User: How does this starting minibinder sit on its target, a STAS domain-containing protein from Mitsuokella?
Target: MKYVFISDDTATVAVDGRYDLVRNVEVTKEIQDALGQGCRRIHIDLSKTTYIDSSVEWSWIRMYRRVGDTNFRLSGASGMVLDALRTAKFDKWIR
Starting design: NEEEEEEDEEEELEEQEEEAFRNFLKEVKKRIKNAKSPEEALRILKLAKKFLLEDLAELVFEEEEEEQ

Predicted starting complex, target first:
Amino acid sequence: MKYVFISDDTATVAVDGRYDLVRNVEVTKEIQDALGQGCRRIHIDLSKTTYIDSSVEWSWIRMYRRVGDTNFRLSGASGMVLDALRTAKFDKWIR
Amino acid sequence: NEEEEEEDEEEELEEQEEEAFRNFLKEVKKRIKNAKSPEEALRILKLAKKFLLEDLAELVFEEEEEEQ
Repeated sequence: MKYVFISDDTATVAVDGRYDLVRNVEVTKEIQDALGQGCRRIHIDLSKTTYIDSSVEWSWIRMYRRVGDTNFRLSGASGMVLDALRTAKFDKWIR
Repeated sequence: NEEEEEEDEEEELEEQEEEAFRNFLKEVKKRIKNAKSPEEALRILKLAKKFLLEDLAELVFEEEEEEQ
């Protein structure tokens, strides 16, 4: 896996730089593989991410529905990325 | 009560999901419009189509499993 790291049934996504449409497709496949291996939690770590496009918002909601309320979280967003999360109302998952 | 709160939260999530899906489509359209060649535009379209079809297939199969 290139973007997803598994620890303690948690699949942690780390994208360095641009988390755009192409990267979103790749990450989603790696998450599906991690869930197939028994992961029950998803953590999107945006600490090295400098840009997201609107395509990731839909994918993250789908991930949230798949794993459940307490098993999905975002972290590390700053600058323009954090602004985008607040605009899309994803700040409730920053925890 | 807890049942009413869960329904309100689900309605809000559905609205958020619909807006996110519209934004996904807008991003795909934007990248196609800004493509520098017909080959690039086709590649972007194929990526979006593959992504959408994979999500749809998961939705259909998951529903069948739950009903059984």

Advisor: It lays two helices against a mostly helical surface. Binder Phe21, Phe24, Phe51 and Leu52 gather around target Trp58, while binder Leu13 rests on target Tyr64, Arg65 and Trp93. Binder Glu10 and Glu17 form salt bridges with target Arg65. All structures and binding effects here come from computation rather than measurement.

User: What happens to binding if we go with Glu62Asp?

Advisor: Predicted binding is roughly unchanged. Glu62, in the binder's second helix, pairs with target Arg66, whereas the shorter aspartate finds no steady partner. That salt bridge seems dispensable, and the starting design remains the current lead.

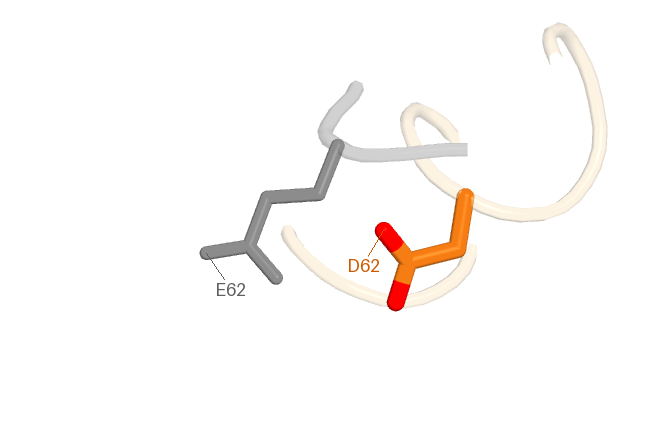
Glu62Asp, with the old binder overlaid on the new pose, old side chain gray and new orange; target residues, blue in close-ups, are too distant to appear. Only one of the repeated predictions is pictured each time, with dashes for its possible hydrogen bonds; the text follows the consensus of the predictions, so the two can differ.

User: Is Asn23Lys a gain-of-affinity substitution?

Advisor: No, predicted affinity is about the same. This first-helix position keeps its contacts with target Ser54 and trades a hydrogen bond to target Glu57 for a salt bridge. Exposed charge pairs often add little because water competes for them. The current lead stays.

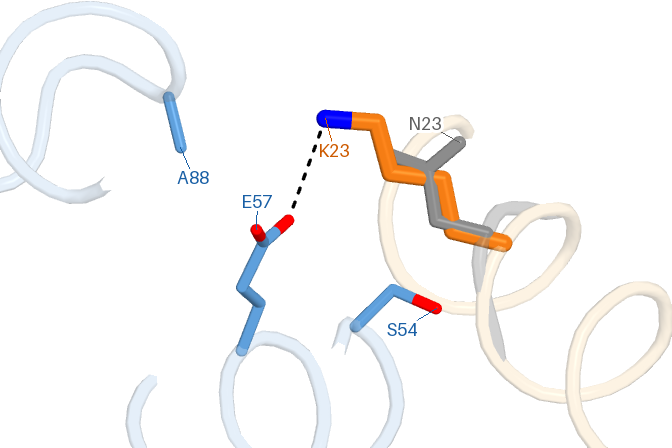
Asn23Lys with target Ser54, Glu57 and Ala88.

User: Briefly: Arg31Met and binding?

Advisor: No real effect is predicted, so it is not kept. Arg31, in the first helix, pairs with target Asp20 and lies against target Leu21. Methionine loses the charge and only grazes Leu21, suggesting that those contacts contribute little.

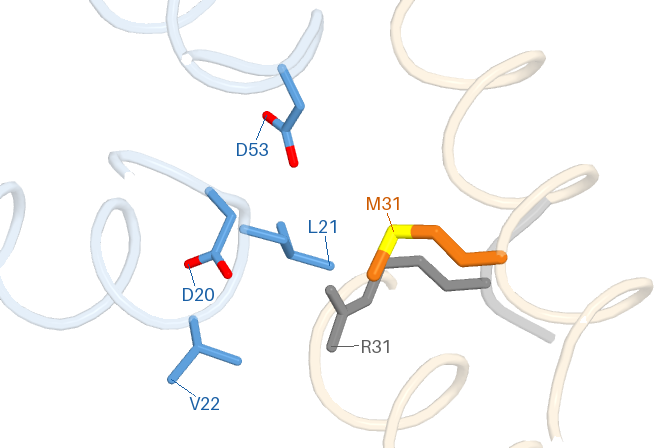
Arg31Met with target Asp20, Leu21, Val22 and Asp53.

User: True or false: Gln16Tyr, Glu17Gln and Phe21Met together strengthen binding.

Advisor: False; predicted binding gets far weaker, and the trial is discarded. In the current lead's first helix, Gln16 hydrogen-bonds to the target backbone at Ala88 and Lys89, Glu17 pairs with target Arg65, and Phe21 touches target Trp58. The variant has no reliable pose, and the loss cannot be assigned to one substitution.

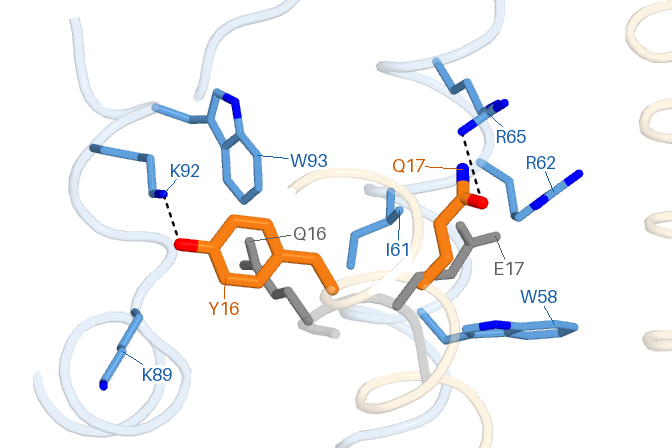
Gln16Tyr and Glu17Gln with target residues including Trp58, Arg65 and Lys89.

User: Identify the impact of Glu17Gln, Asn23Phe and Glu27Leu on binding strength.

Advisor: Predicted strength decreases, so the current lead stands. These substitutions remove the first helix's Glu17 charge beside target Arg65 and put hydrophobic groups where the binder faces target Asp53, Ser54 and Glu57. That polar patch may suit them poorly, but without a trustworthy pose this is conjecture.

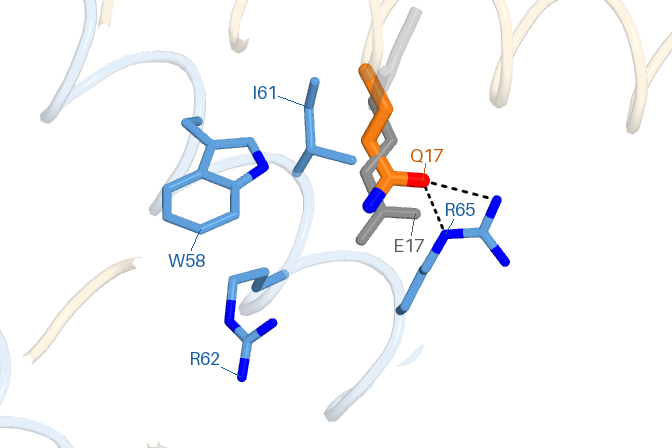
Glu17Gln with target Trp58, Ile61, Arg62 and Arg65.

User: Should I expect Asp55Met to leave binding intact, or change it?

Advisor: Expect a change for the better. Asp55, in the second helix, lies against target Arg62 without forming a salt bridge. Methionine keeps that contact and reaches target Trp58, plausibly because a flexible, nonpolar chain fits well beside the ring. Binder Glu17 also gains a hydrogen bond to target Trp58 and a salt bridge with target Arg62. This becomes the current lead.

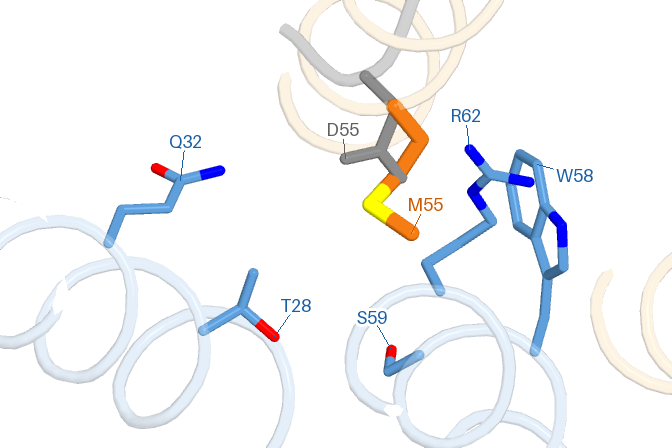
Asp55Met with target residues including Trp58, Ser59 and Arg62.

User: What happens to binding with Leu52Thr?

Advisor: It is predicted to improve, and Thr52 joins the current lead. Both side chains touch target Trp58 from the second helix, and binder Glu58 gains a hydrogen bond to target Gln32. The smaller residue may let the helix settle differently, though the contacts offer no clear explanation.

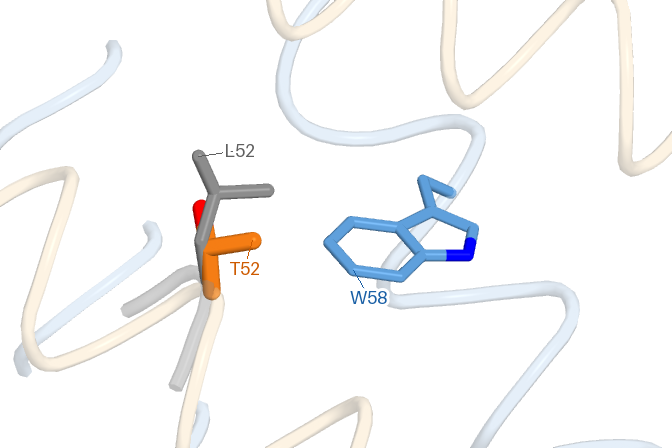
Leu52Thr with target Trp58.

User: Do Asn23Lys, Glu58Asp and Phe61Arg together raise affinity?

Advisor: Yes, predicted affinity improves, and all three enter the current lead. Binder Lys23 pairs with target Glu57. In the second helix, Asp58 exchanges the hydrogen bond to target Gln32 for salt bridges with target Arg62 and Arg66. Binder Arg61 sits near the like-charged target Arg66, where phenylalanine had no steady contact. Asn23Lys was neutral alone on the starting design, so the other two may matter more, but this trial cannot separate them.

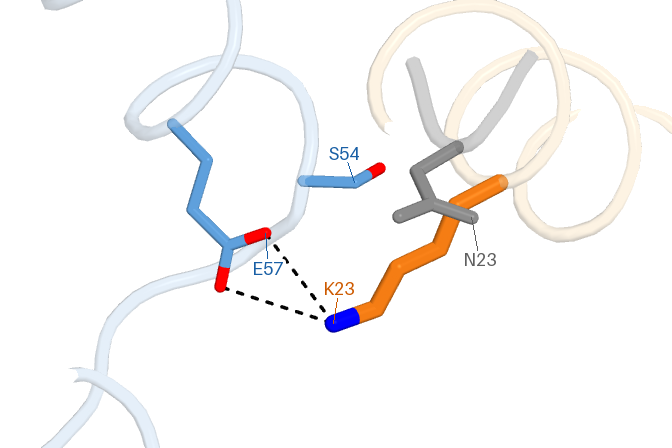
Asn23Lys with target Ser54 and Glu57.

User: Briefly: Asp8Thr and binding?

Advisor: No effect to speak of is predicted. Neither residue at this first-helix position makes steady contact with the target, and the current lead is unchanged.

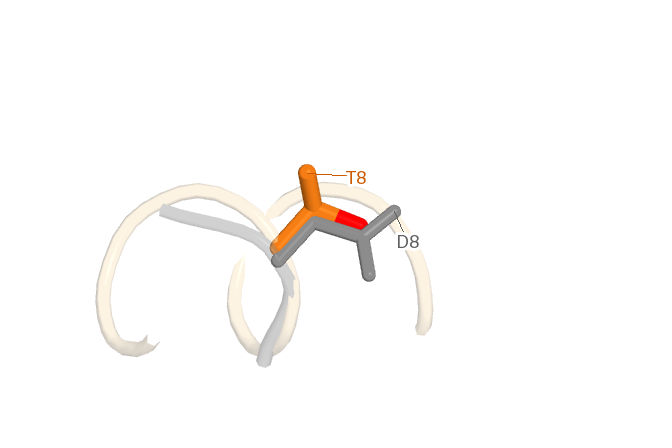
Asp8Thr, with no target residue near enough to draw.

User: True or false: Phe51Asn strengthens binding.

Advisor: False; modelled binding gets much weaker, so Phe51 stays. In the current lead, this second-helix ring nestles among target Leu21, Ser55, Trp58 and Ser59. Asparagine touches only target Val25. A small polar group probably cannot replace the broad nonpolar surface buried there.

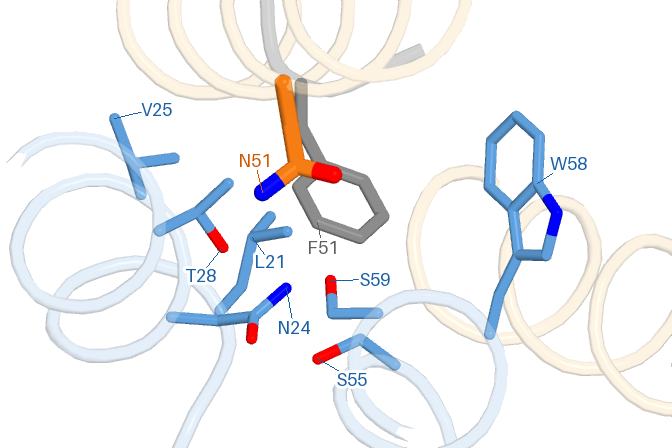
Phe51Asn with target residues including Leu21, Val25, Ser55, Trp58 and Ser59.

User: What is the impact of Leu13Met, Lys23Gly and Lys50Arg?

Advisor: Predicted binding strength falls sharply, and none is kept. Binder Met13 retains target Tyr64 and Trp93 but loses leucine's contacts with Ile61 and Arg65. Binder Gly23 gives up the salt bridge to target Glu57 and may destabilize the first helix. In the second, Arg50 only brushes target Val25, which lysine rested against, and Lys29. Any of these could contribute.

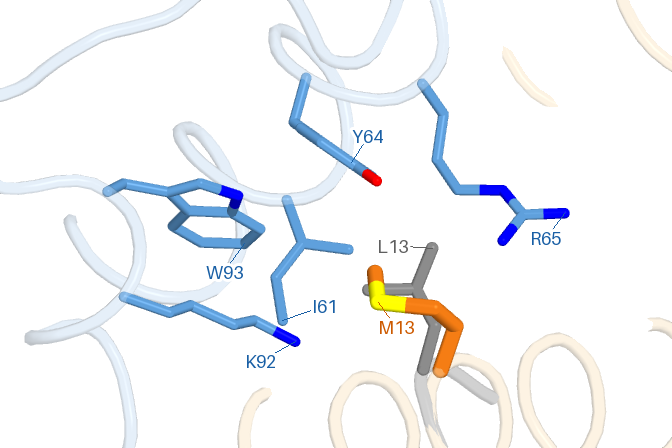
Leu13Met with target residues including Ile61, Tyr64, Arg65 and Trp93.

User: Should I expect Leu47Ala to leave binding intact, or change it?

Advisor: Expect it to stay essentially intact. Alanine touches target Leu21 from the second helix just as leucine does, so the extra bulk appears unnecessary. With no gain, the current lead keeps Leu47.

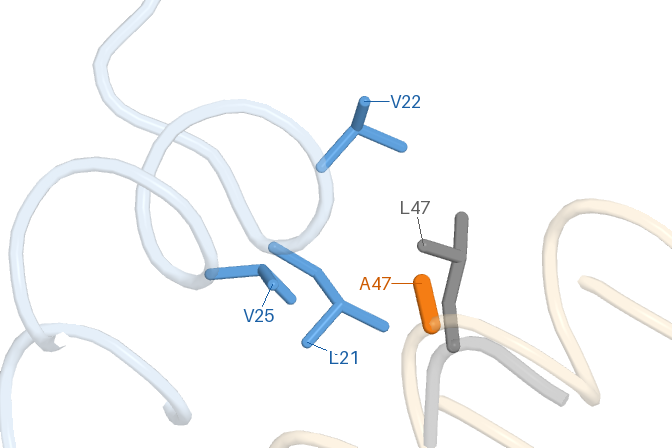
Leu47Ala with target Leu21, Val22 and Val25.

User: What happens if we go with Arg61Val?

Advisor: Predicted binding gets weaker, so binder Arg61 stays. Valine has no steady target contact and removes an apparent repulsion with target Arg66, so the contacts do not explain the loss. Arginine may instead support the acidic second helix, since it favors helices more than valine does.

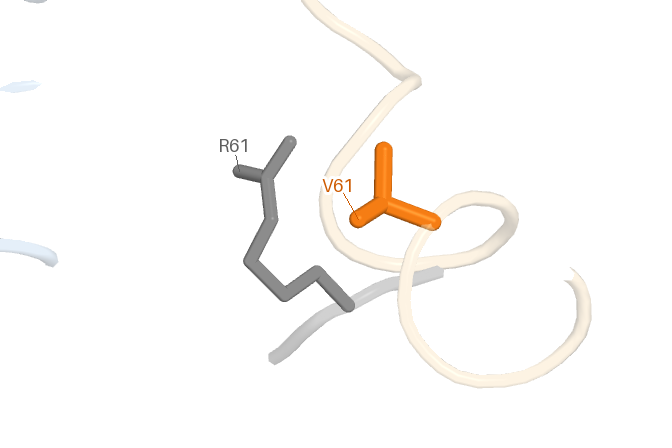
Arg61Val, with the old binder overlaid on the new pose and no target residue near enough to draw.

User: Is Glu27His with Ala48Glu and Thr52Val a gain-of-affinity combination?

Advisor: No, it reduces predicted affinity and is dropped. In the first helix, His27 removes a like-charge pairing with target Asp53 and still hydrogen-bonds to target Ser54, but loses glutamate's bond to that residue's backbone. In the second, Glu48 presses a charge against nonpolar target Leu21, which alanine hardly reached, and Val52 loses contact with target Trp58. Their separate effects are unknown.

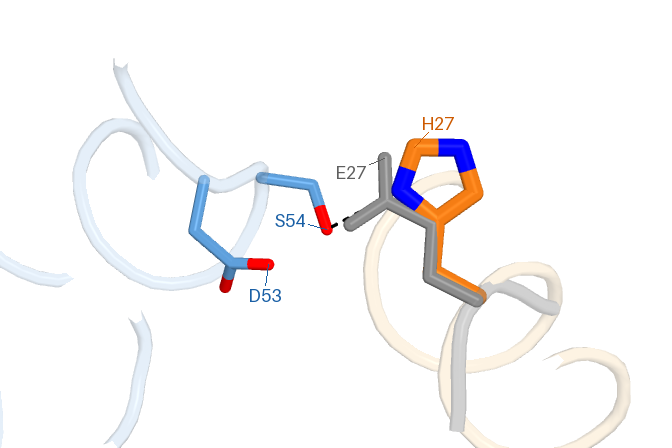
Glu27His with target Asp53 and Ser54.

User: Briefly: Leu13Ala, Ala48Arg and Lys50Arg, and binding?

Advisor: They impair predicted binding severely, and the current lead holds. Alanine removes most of the binder side chain that contacts target Ile61, Tyr64, Arg65 and Trp93, while the second-helix arginines add bulk at positions facing target Leu21 and Val25. No dependable pose emerges to show which matters most.

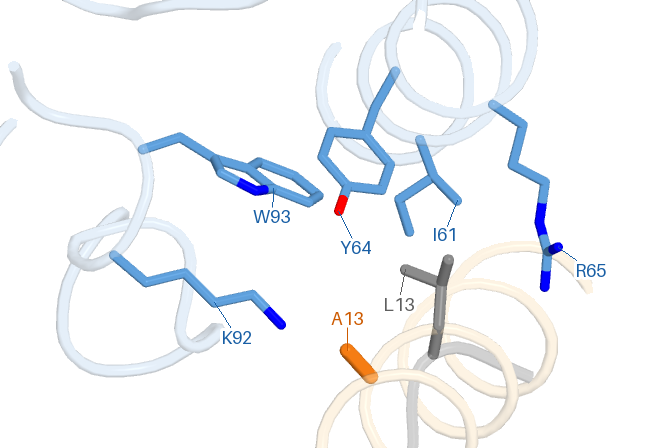
Leu13Ala, with the variant overlaid on the earlier design's pose, near target residues including Ile61, Tyr64, Arg65 and Trp93.

User: True or false: Gln16Glu strengthens binding.

Advisor: False; predicted binding weakens, so Gln16 stays. Glutamate gains a salt bridge with target Lys92 but loses contact with target Ile61 and the hydrogen bonds to the target backbone at Ala88 and Lys89. Glutamine's amide can donate to backbone carbonyls and a carboxylate cannot, which likely explains the preference.

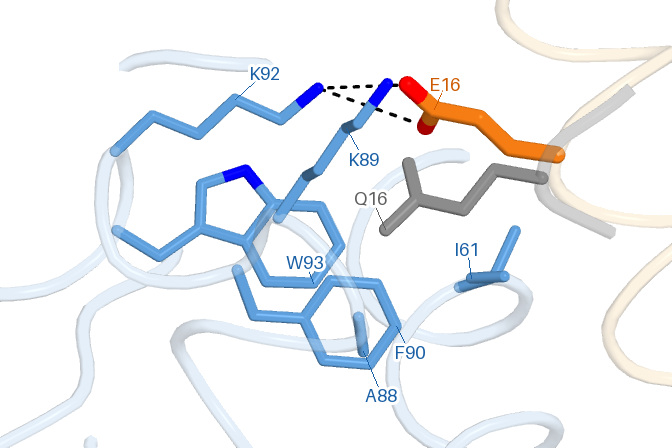
Gln16Glu with target residues including Ile61, Ala88, Lys89 and Lys92.

User: Identify the impact of Glu17Leu, Glu27Arg and Asp58Glu.

Advisor: Predicted binding strength drops greatly, and the trial is set aside. In the current lead, Glu17 bonds with target Trp58, Arg62 and Arg65, which leucine cannot do through hydrogen bonds or salt bridges. Binder Glu27 holds target Ser54, and binder Asp58 pairs with target Arg62 and Arg66. Disrupting this network is a plausible cause, but the variant's pose is too uncertain to confirm it.

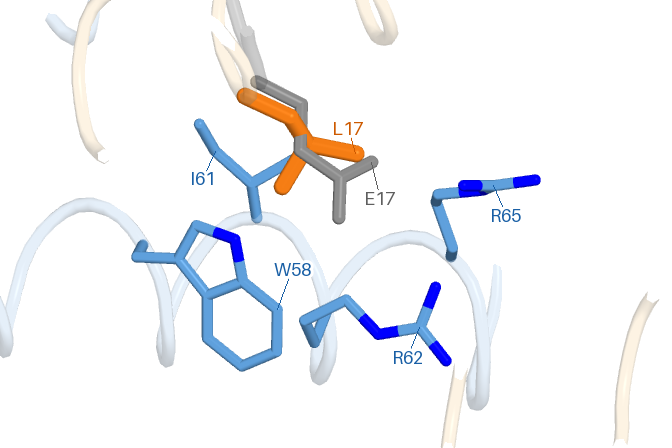
Glu17Leu with target Trp58, Ile61, Arg62 and Arg65.

User: Which design comes out best overall?

Advisor: The one carrying Asn23Lys, Leu52Thr, Asp55Met, Glu58Asp and Phe61Arg. It is predicted to bind far better than the start, with a confidently modelled interface.
Final design: NEEEEEEDEEEELEEQEEEAFRKFLKEVKKRIKNAKSPEEALRILKLAKKFTLEMLADLVREEEEEEQ

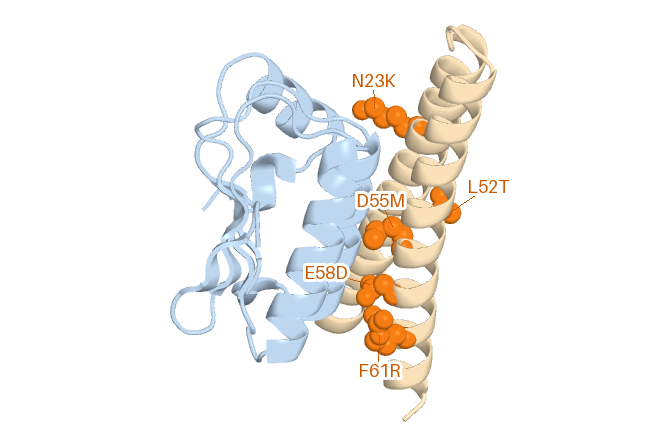
The final complex, target pale blue and binder pale orange, with side chains that differ from the start as orange spheres.

User: What does this target want from a binder?

Advisor: The predictions favor nonpolar cover around target Trp58, especially a large ring at binder position 51 and methionine at 55, with the smaller threonine at 52. Binder Phe21 and Phe24 complete that cluster, though neither is tested alone.

They also favor acids facing target Arg62, Arg65 and Arg66, notably binder Glu17 and Asp58, and leucine at binder position 13 beside target Tyr64 and Trp93. That evidence comes from combined substitutions, so it is less certain. Binder position 16 prefers glutamine's neutral amide against the target backbone, and 61 prefers arginine to valine.

Binder positions 8, 31, 47 and 62 tolerate the substitutions tried. The predictions argue against putting a small polar residue at 51, stripping the charge from 17, or trading backbone hydrogen bonds at 16 for a salt bridge.